The target is a DSBA-like thioredoxin domain-containing protein from Alphaproteobacteria. Its binding site combines a largely hydrophobic helical surface with loops that offer charged side chains and exposed backbone.

Target sequence: MPKVSYVYDPLCGWCYGFVPALRHFVDTHPDIEIDVVPAGLIRGDRVGPYGDMLDYISKAAPKMTAVTGQPVGEAFFDMMRQDKTPMSISAPPSLAVMNMKALTSPKNVVRFAEALLVEHFMHGRDLNAAKTYDDLCDTLDLPRLNTAEIVIATEDHPTVAKTYQHALDLGVTSYPTSIVWDDAGQNRGAITSIYDPDAFASRVRQLLGTQQVPHTIS

Starting 64-residue minibinder: MDFDGVDKEEIKEEVRKAKQMKSADEAYKLLKDFFKEKGSKEGIKYLLDYYYWGPNWDIFLEEI

Co-folded model of the target and the binder:
Amino acid sequence: MPKVSYVYDPLCGWCYGFVPALRHFVDTHPDIEIDVVPAGLIRGDRVGPYGDMLDYISKAAPKMTAVTGQPVGEAFFDMMRQDKTPMSISAPPSLAVMNMKALTSPKNVVRFAEALLVEHFMHGRDLNAAKTYDDLCDTLDLPRLNTAEIVIATEDHPTVAKTYQHALDLGVTSYPTSIVWDDAGQNRGAITSIYDPDAFASRVRQLLGTQQVPHTIS
Amino acid sequence: MDFDGVDKEEIKEEVRKAKQMKSADEAYKLLKDFFKEKGSKEGIKYLLDYYYWGPNWDIFLEEI
Repeated sequence: MPKVSYVYDPLCGWCYGFVPALRHFVDTHPDIEIDVVPAGLIRGDRVGPYGDMLDYISKAAPKMTAVTGQPVGEAFFDMMRQDKTPMSISAPPSLAVMNMKALTSPKNVVRFAEALLVEHFMHGRDLNAAKTYDDLCDTLDLPRLNTAEIVIATEDHPTVAKTYQHALDLGVTSYPTSIVWDDAGQNRGAITSIYDPDAFASRVRQLLGTQQVPHTIS
Repeated sequence: MDFDGVDKEEIKEEVRKAKQMKSADEAYKLLKDFFKEKGSKEGIKYLLDYYYWGPNWDIFLEEI
């Protein structure tokens, strides 16, 4: 079975913009598995309150929407305008995704990963709050998670460290990145910066369905 | 954006190097060190804000 390693982060705005293309691909290519790989966008000296980013994100969000069609919700901006905003830190939602990978099918993990992005960027939900995960799992009819462990997670958590190391081993410098693997487990190339659903799906088929490209090209 | 007067072609070349790094963390560090060496507080702030939205180095090149 061919596979796509979807290297992303739950806090990545461009990953939220990619949701329509990812959803379309999963719905139209049931024979290609998606492996969700949280990468650790916000860790170390990048951890900080969301409010600090308001000026940049206010300009960046409309540009992303123009490219992808994905609207950033007014609730997200309301959250950013508060006097005290949540801390932006990738580890809690990363651990949630990794725990879900152990409990359900790959297709359900993709549903969960997409829904976390929507809850955050459309609905302004706090990804450090247990209620966010409980409500989402109930809505999606998925197993509830150990939210006590999740909401205090850091990059030192063994499961979080493992997926961040996996993303490092895959060698990507942009998010989202889709690495395409054929039936034999050969790397057929990586896709970045394609947000149109048809164009993304066509590029995956091109990488899988044509003659193997030269070894220096992925 | 002025980046505290840092030469924009020099910034673009450094971004092209960042695209070739082995990870997003290494790319971030390369660019942060570049702006720090240049004394560009504007560059460091912009890089951090940009990185928060998700690194896409083709978009970064277009923005500068």

All structures and binding effects here are computed predictions, not experimental findings. Each variant mutates the template, meaning the best binder so far.

## S23K and A24G

Problem: Binder loop residue Ser23 grazes target Leu168, Val172 and Thr173. Ala24, in helix 2, packs against target Thr173 and Tyr175 and shares a backbone hydrogen bond with Val172. Do S23K and A24G improve or worsen predicted binding?

Solution: They worsen it greatly. Lys23 rests on target Leu168, while Gly24 keeps only the backbone bond, and binder Asn56 loses its hydrogen bonds. Removing alanine's methyl group may loosen both the packing and the helix.

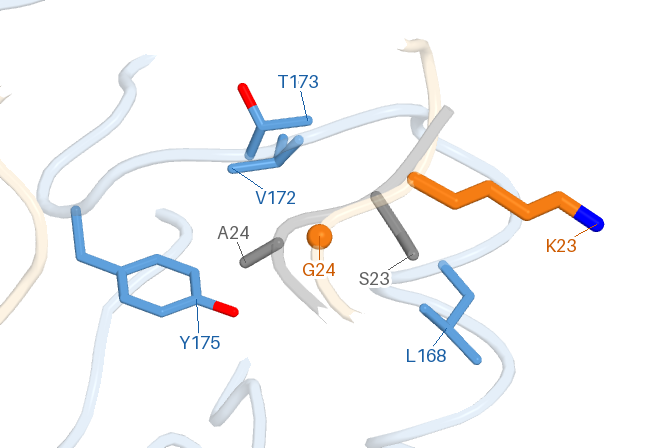
S23K and A24G near target Leu168, Val172, Thr173 and Tyr175, with old side chains gray, new ones orange and target residues blue. Throughout, dashed lines are the polar contacts of just the one model drawn; the discussion ignores those that don't recur across predictions.

## Y51F and D58F

Problem: Binder Tyr51, in helix 3, lies against target Leu41 and Arg46, and Asp58, in helix 4, skims Ser193. Is the predicted effect of Y51F with D58F enhancing, neutral or detrimental?

Solution: Detrimental. Phe51 keeps target Arg46 but loses Leu41, and Phe58 adds no real packing. Lost contact and an exposed hydrophobic ring could both contribute.

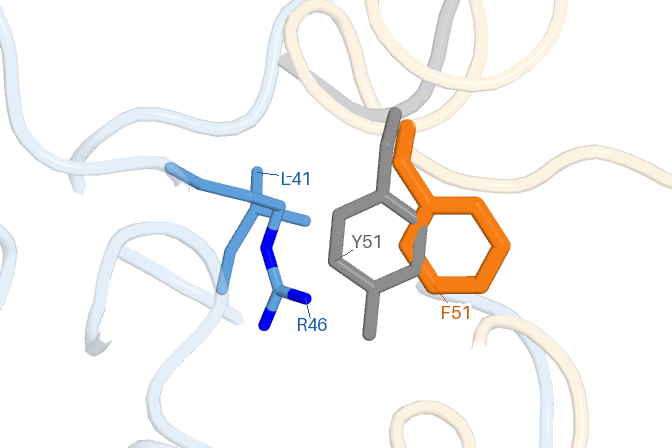
Y51F beside target Leu41 and Arg46.

## D25E and E63L

Problem: Binder Asp25, in helix 2, forms salt bridges with target Arg43 and Arg46. Glu63, in helix 4, brushes target Tyr56 and Lys63. Imagine a variant differing only by D25E and E63L. How would its affinity compare?

Solution: It is predicted to be lower. Glu25 bridges only to target Arg46, and Leu63 leans on target Lys63 without complementing its charge. The shorter aspartate may fit the arginine pair better.

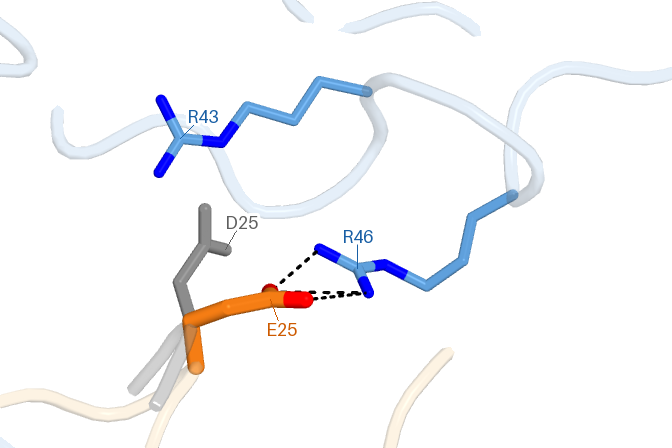
D25E beside target Arg43 and Arg46.

## W57M and I59L

Problem: In binder helix 4, Trp57 packs on target Thr173 and hydrogen-bonds to its backbone, while Ile59 touches target Trp14. What affinity change is expected from W57M with I59L?

Solution: A decrease. Leu59 still meets target Trp14, but Met57 trades both Thr173 contacts for a backbone bond to Ser174. Methionine lacks tryptophan's broad ring and side-chain hydrogen-bond donor, which may explain the loss.

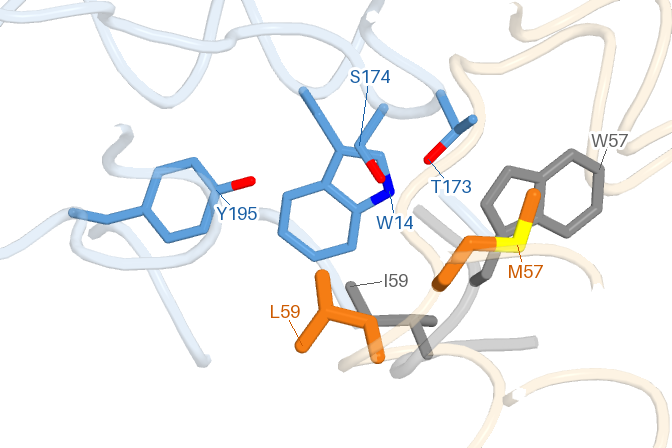
W57M and I59L among target Trp14, Thr173, Ser174 and Tyr195.

## Y28R and D49M

Problem: Binder Tyr28, in helix 2, grazes target Arg46, and Asp49, in helix 3, sits against Met53 and Tyr56. Do Y28R and D49M improve or worsen predicted binding?

Solution: They improve it, and this variant becomes the template. Met49 packs along target Tyr56, Lys59 and Ala60, and binder Asp58 gains a hydrogen bond to target Thr192. Methionine plausibly suits this largely nonpolar surface better than a carboxylate. Arg28 brings a like charge near target Arg46, though its own effect is not isolated.

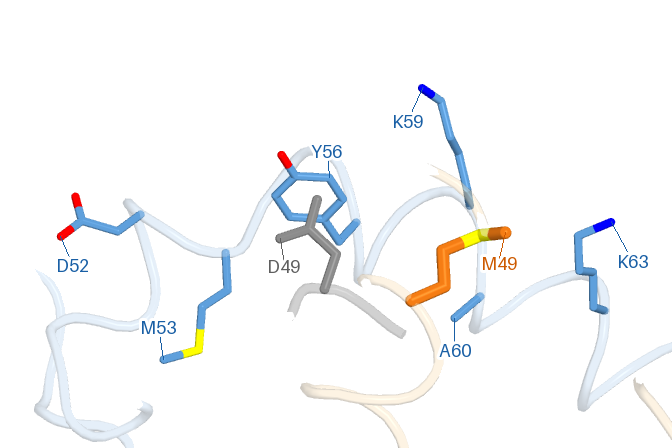
D49M near target Asp52, Met53, Tyr56, Lys59, Ala60 and Lys63.

## G54E and I59M

Problem: Binder Gly54, in the loop after helix 3, just reaches target Cys12, Trp14 and Leu41. Binder Ile59 rests on Trp14. How would you classify the predicted effect of G54E with I59M?

Solution: Strongly detrimental. No reliable bound arrangement emerges, so the new contacts are unknown. The loop may need glycine's small size or backbone flexibility.

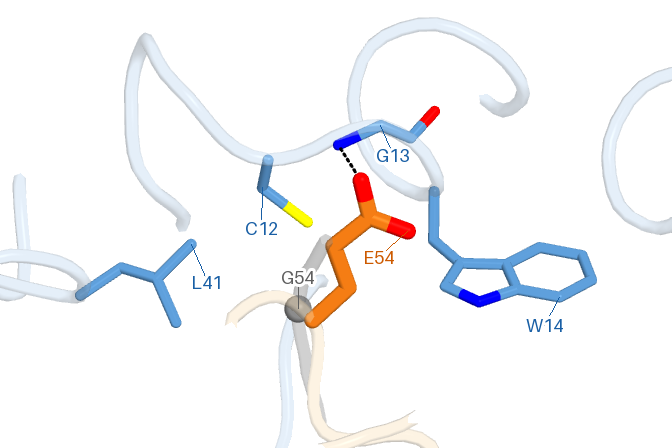
G54E at target Cys12, Gly13, Trp14 and Leu41.

## A18E and D25S

Problem: Binder Ala18, in helix 1, skims target Thr173, while Asp25 pairs with Arg43 and Arg46. Suppose only A18E and D25S distinguish a variant from the template. How would its affinity compare?

Solution: It is predicted to be much lower. Glu18 remains peripheral, Ser25 makes no lasting contact, and binder Lys19 loses a backbone bond to target Thr173. Losing both salt bridges is the likeliest cause.

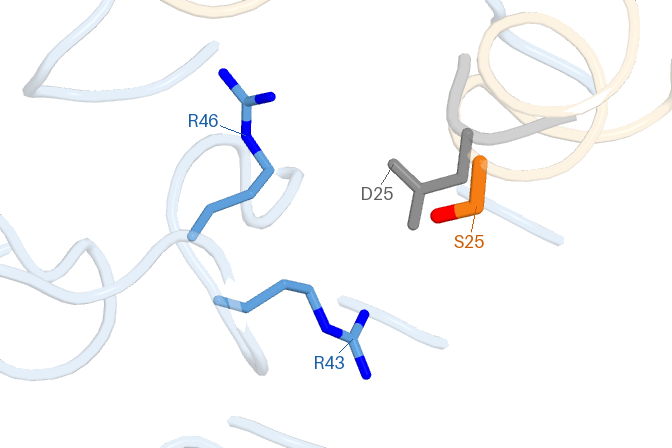
D25S beside target Arg43 and Arg46.

## A27P and K45A

Problem: Binder Ala27, in helix 2, touches target Thr173. Lys45, in helix 3, lies near the similarly charged target Lys59. What affinity change is expected from A27P with K45A?

Solution: A decrease, despite removing that repulsion and gaining a salt bridge from binder Arg28 to target Asp45. Pro27 still touches Thr173, but binder Lys19, Ala24 and Tyr51 lose contacts. Proline may distort the helix.

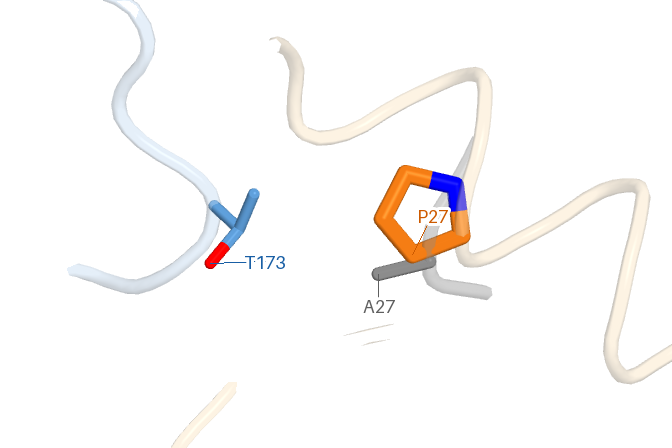
A27P beside target Thr173.

## L48A and E63L

Problem: Binder Leu48, in helix 3, packs against target Tyr56, and Glu63 brushes target Lys63. Does combining L48A and E63L improve or worsen predicted binding?

Solution: It worsens it. Neither new residue holds a target contact. Alanine is probably too short to reach the tyrosine, and losing glutamate's charge may also matter.

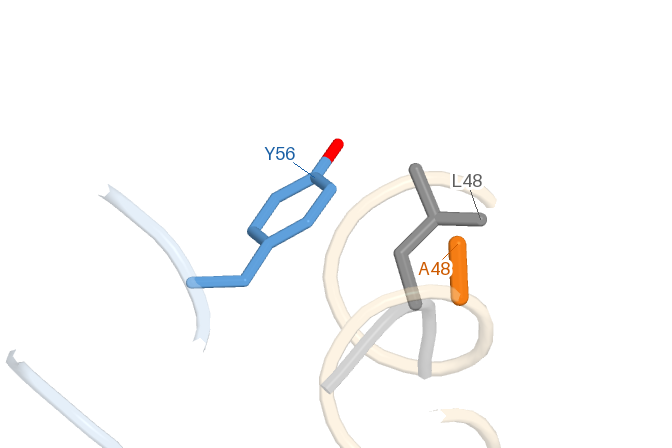
L48A beside target Tyr56.

## Y52K and I59Q

Problem: Binder Tyr52, in helix 3, nestles against target Ile42, Met53 and Ile57, while Ile59 meets Trp14. Is the predicted effect of Y52K with I59Q enhancing, neutral or detrimental?

Solution: Enhancing, so both mutations join the template. Lys52 packs on target Ile42, Arg46 and Met53 and hydrogen-bonds to the Arg46 backbone. Gln59 keeps the Trp14 contact. Binder Tyr46, Tyr50 and Trp53 gain packing on target Tyr56, although some contacts elsewhere disappear. Lysine's nonpolar stem and polar tip may suit this spot, but either mutation could drive the gain.

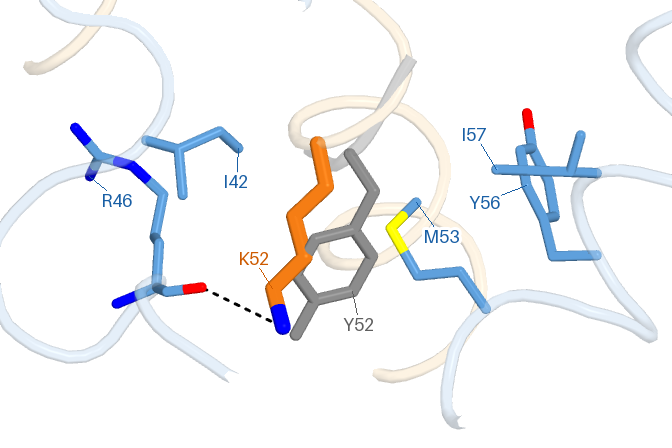
Y52K among target Ile42, Arg46, Met53, Tyr56 and Ile57.

## K22G and A24G

Problem: Binder loop residue Lys22 skims target Leu168, Gly171 and Val172. Ala24 bonds to the Val172 backbone and packs on Thr173 and Tyr175. Picture the template with just K22G and A24G. How would its affinity compare?

Solution: It is predicted to be far lower. Gly22 makes only glancing contact, and Gly24 again keeps the bond but loses the packing. Both variants containing A24G fall sharply, which implicates the missing methyl group without isolating it.

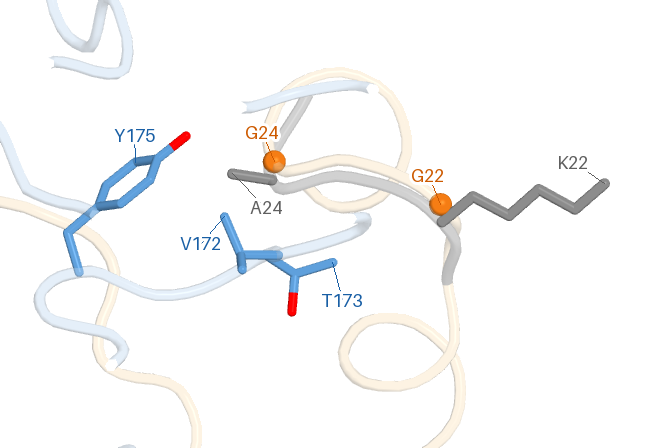
K22G and A24G near target Val172, Thr173 and Tyr175.

## R28L and G54M

Problem: Binder Arg28 leans on target Arg46 despite their like charges, and Gly54 grazes Cys12, Trp14 and Leu41. What affinity change is expected from R28L with G54M?

Solution: A large decrease. Leu28 packs on target Arg46 and Met54 on Trp14, but binder Lys19, Asn56 and Trp57 lose contacts. As with glutamate, a side chain at position 54 may displace the loop.

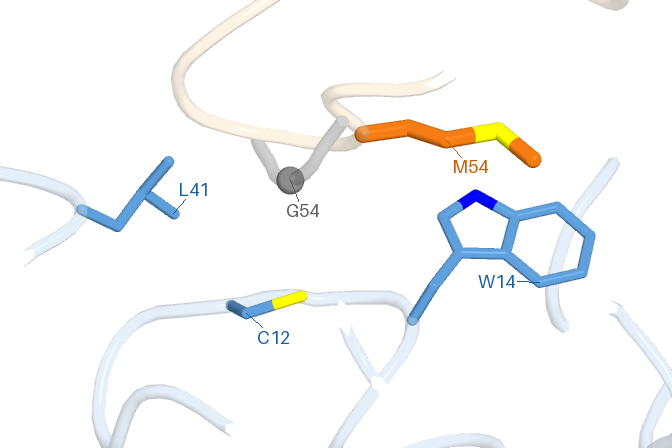
G54M at target Cys12, Trp14 and Leu41.

## P55W and N56V

Problem: In the same binder loop, Pro55 packs on target Leu41 and Tyr175 and shares a backbone bond with the latter. Asn56 touches target Trp14 and hydrogen-bonds to Tyr195. Do P55W and N56V improve or worsen predicted binding?

Solution: They worsen it greatly, leaving no trustworthy placement of the binder. Tryptophan may be too bulky to replace the compact proline, and valine cannot supply asparagine's side-chain hydrogen bond.

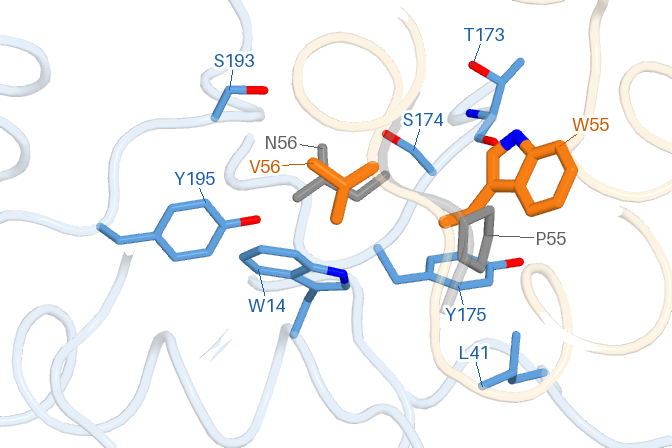
P55W and N56V among target Trp14, Leu41, Thr173, Ser174, Tyr175, Ser193 and Tyr195.

## K22Q and W53M

Problem: Binder Lys22 skims the target around Val172. Trp53, ending helix 3, bonds to the backbone of target Gly13 and fills a pocket including Trp14, Tyr56, Ile57, Ala60, Ala61, Met64 and Phe121. How would you classify the predicted effect of K22Q with W53M?

Solution: Detrimental. Gln22 remains peripheral, and Met53 keeps the backbone bond but packs only on target Gly13, Ala60 and Met64. It probably underfills the pocket.

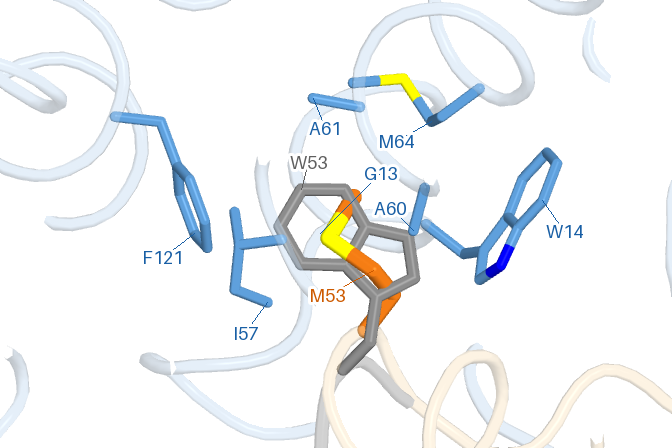
W53M among target Gly13, Trp14, Ile57, Ala60, Ala61, Met64 and Phe121.

## K52M and E63K

Problem: Binder Lys52 packs on target Ile42, Arg46 and Met53 and bonds to the Arg46 backbone. Glu63 brushes target Trp14 and Lys63. If K52M and E63K are the only changes, how would affinity compare?

Solution: It is predicted to be lower. Met52 preserves the packing but loses the hydrogen bond, and the binder's new Lys63 meets target Lys63. The missing donor and the like charges could each be responsible.

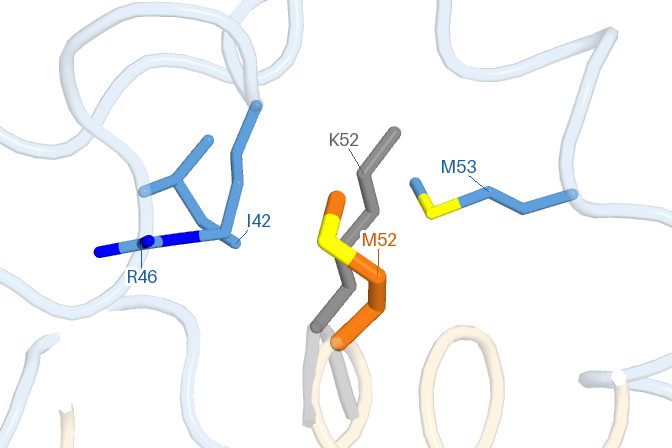
K52M beside target Ile42, Arg46 and Met53.

## What the target wants

The best design carries Y28R, D49M, Y52K and I59Q. Its interface is confidently modelled, and it is predicted to bind far better than the starting binder.

Final sequence: MDFDGVDKEEIKEEVRKAKQMKSADEARKLLKDFFKEKGSKEGIKYLLMYYKWGPNWDQFLEEI

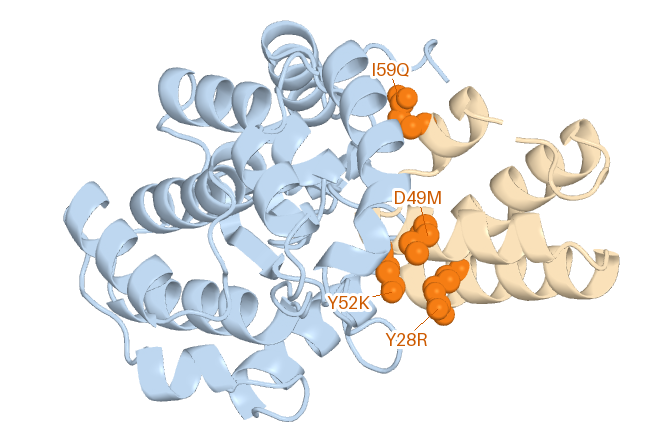
The final complex, with the target pale blue, the binder pale orange and side chains that differ from the start as orange spheres.

Because mutations come in pairs, individual preferences are inferences. The predictions favor a large aromatic, binder Trp53, in the hydrophobic pocket, followed by Gly54, Pro55 and Asn56 fitting closely against target Trp14, Leu41, Tyr175 and Tyr195. Binder Ala24 and Trp57 supply packing and hydrogen bonds along the target loop from Val172 to Tyr175.

At the target's arginine pair, the predictions favor binder Asp25, with Tyr51 packing nearby and Lys52 donating a bond to the Arg46 backbone. Target Tyr56 appears to suit long nonpolar neighbors such as binder Met49, while Trp14 accepts binder Gln59.

The predictions argue against adding a side chain at binder position 54, shrinking Ala24, Leu48 or Trp53, putting proline within helix 2, and removing the negative charge at position 25 or 63.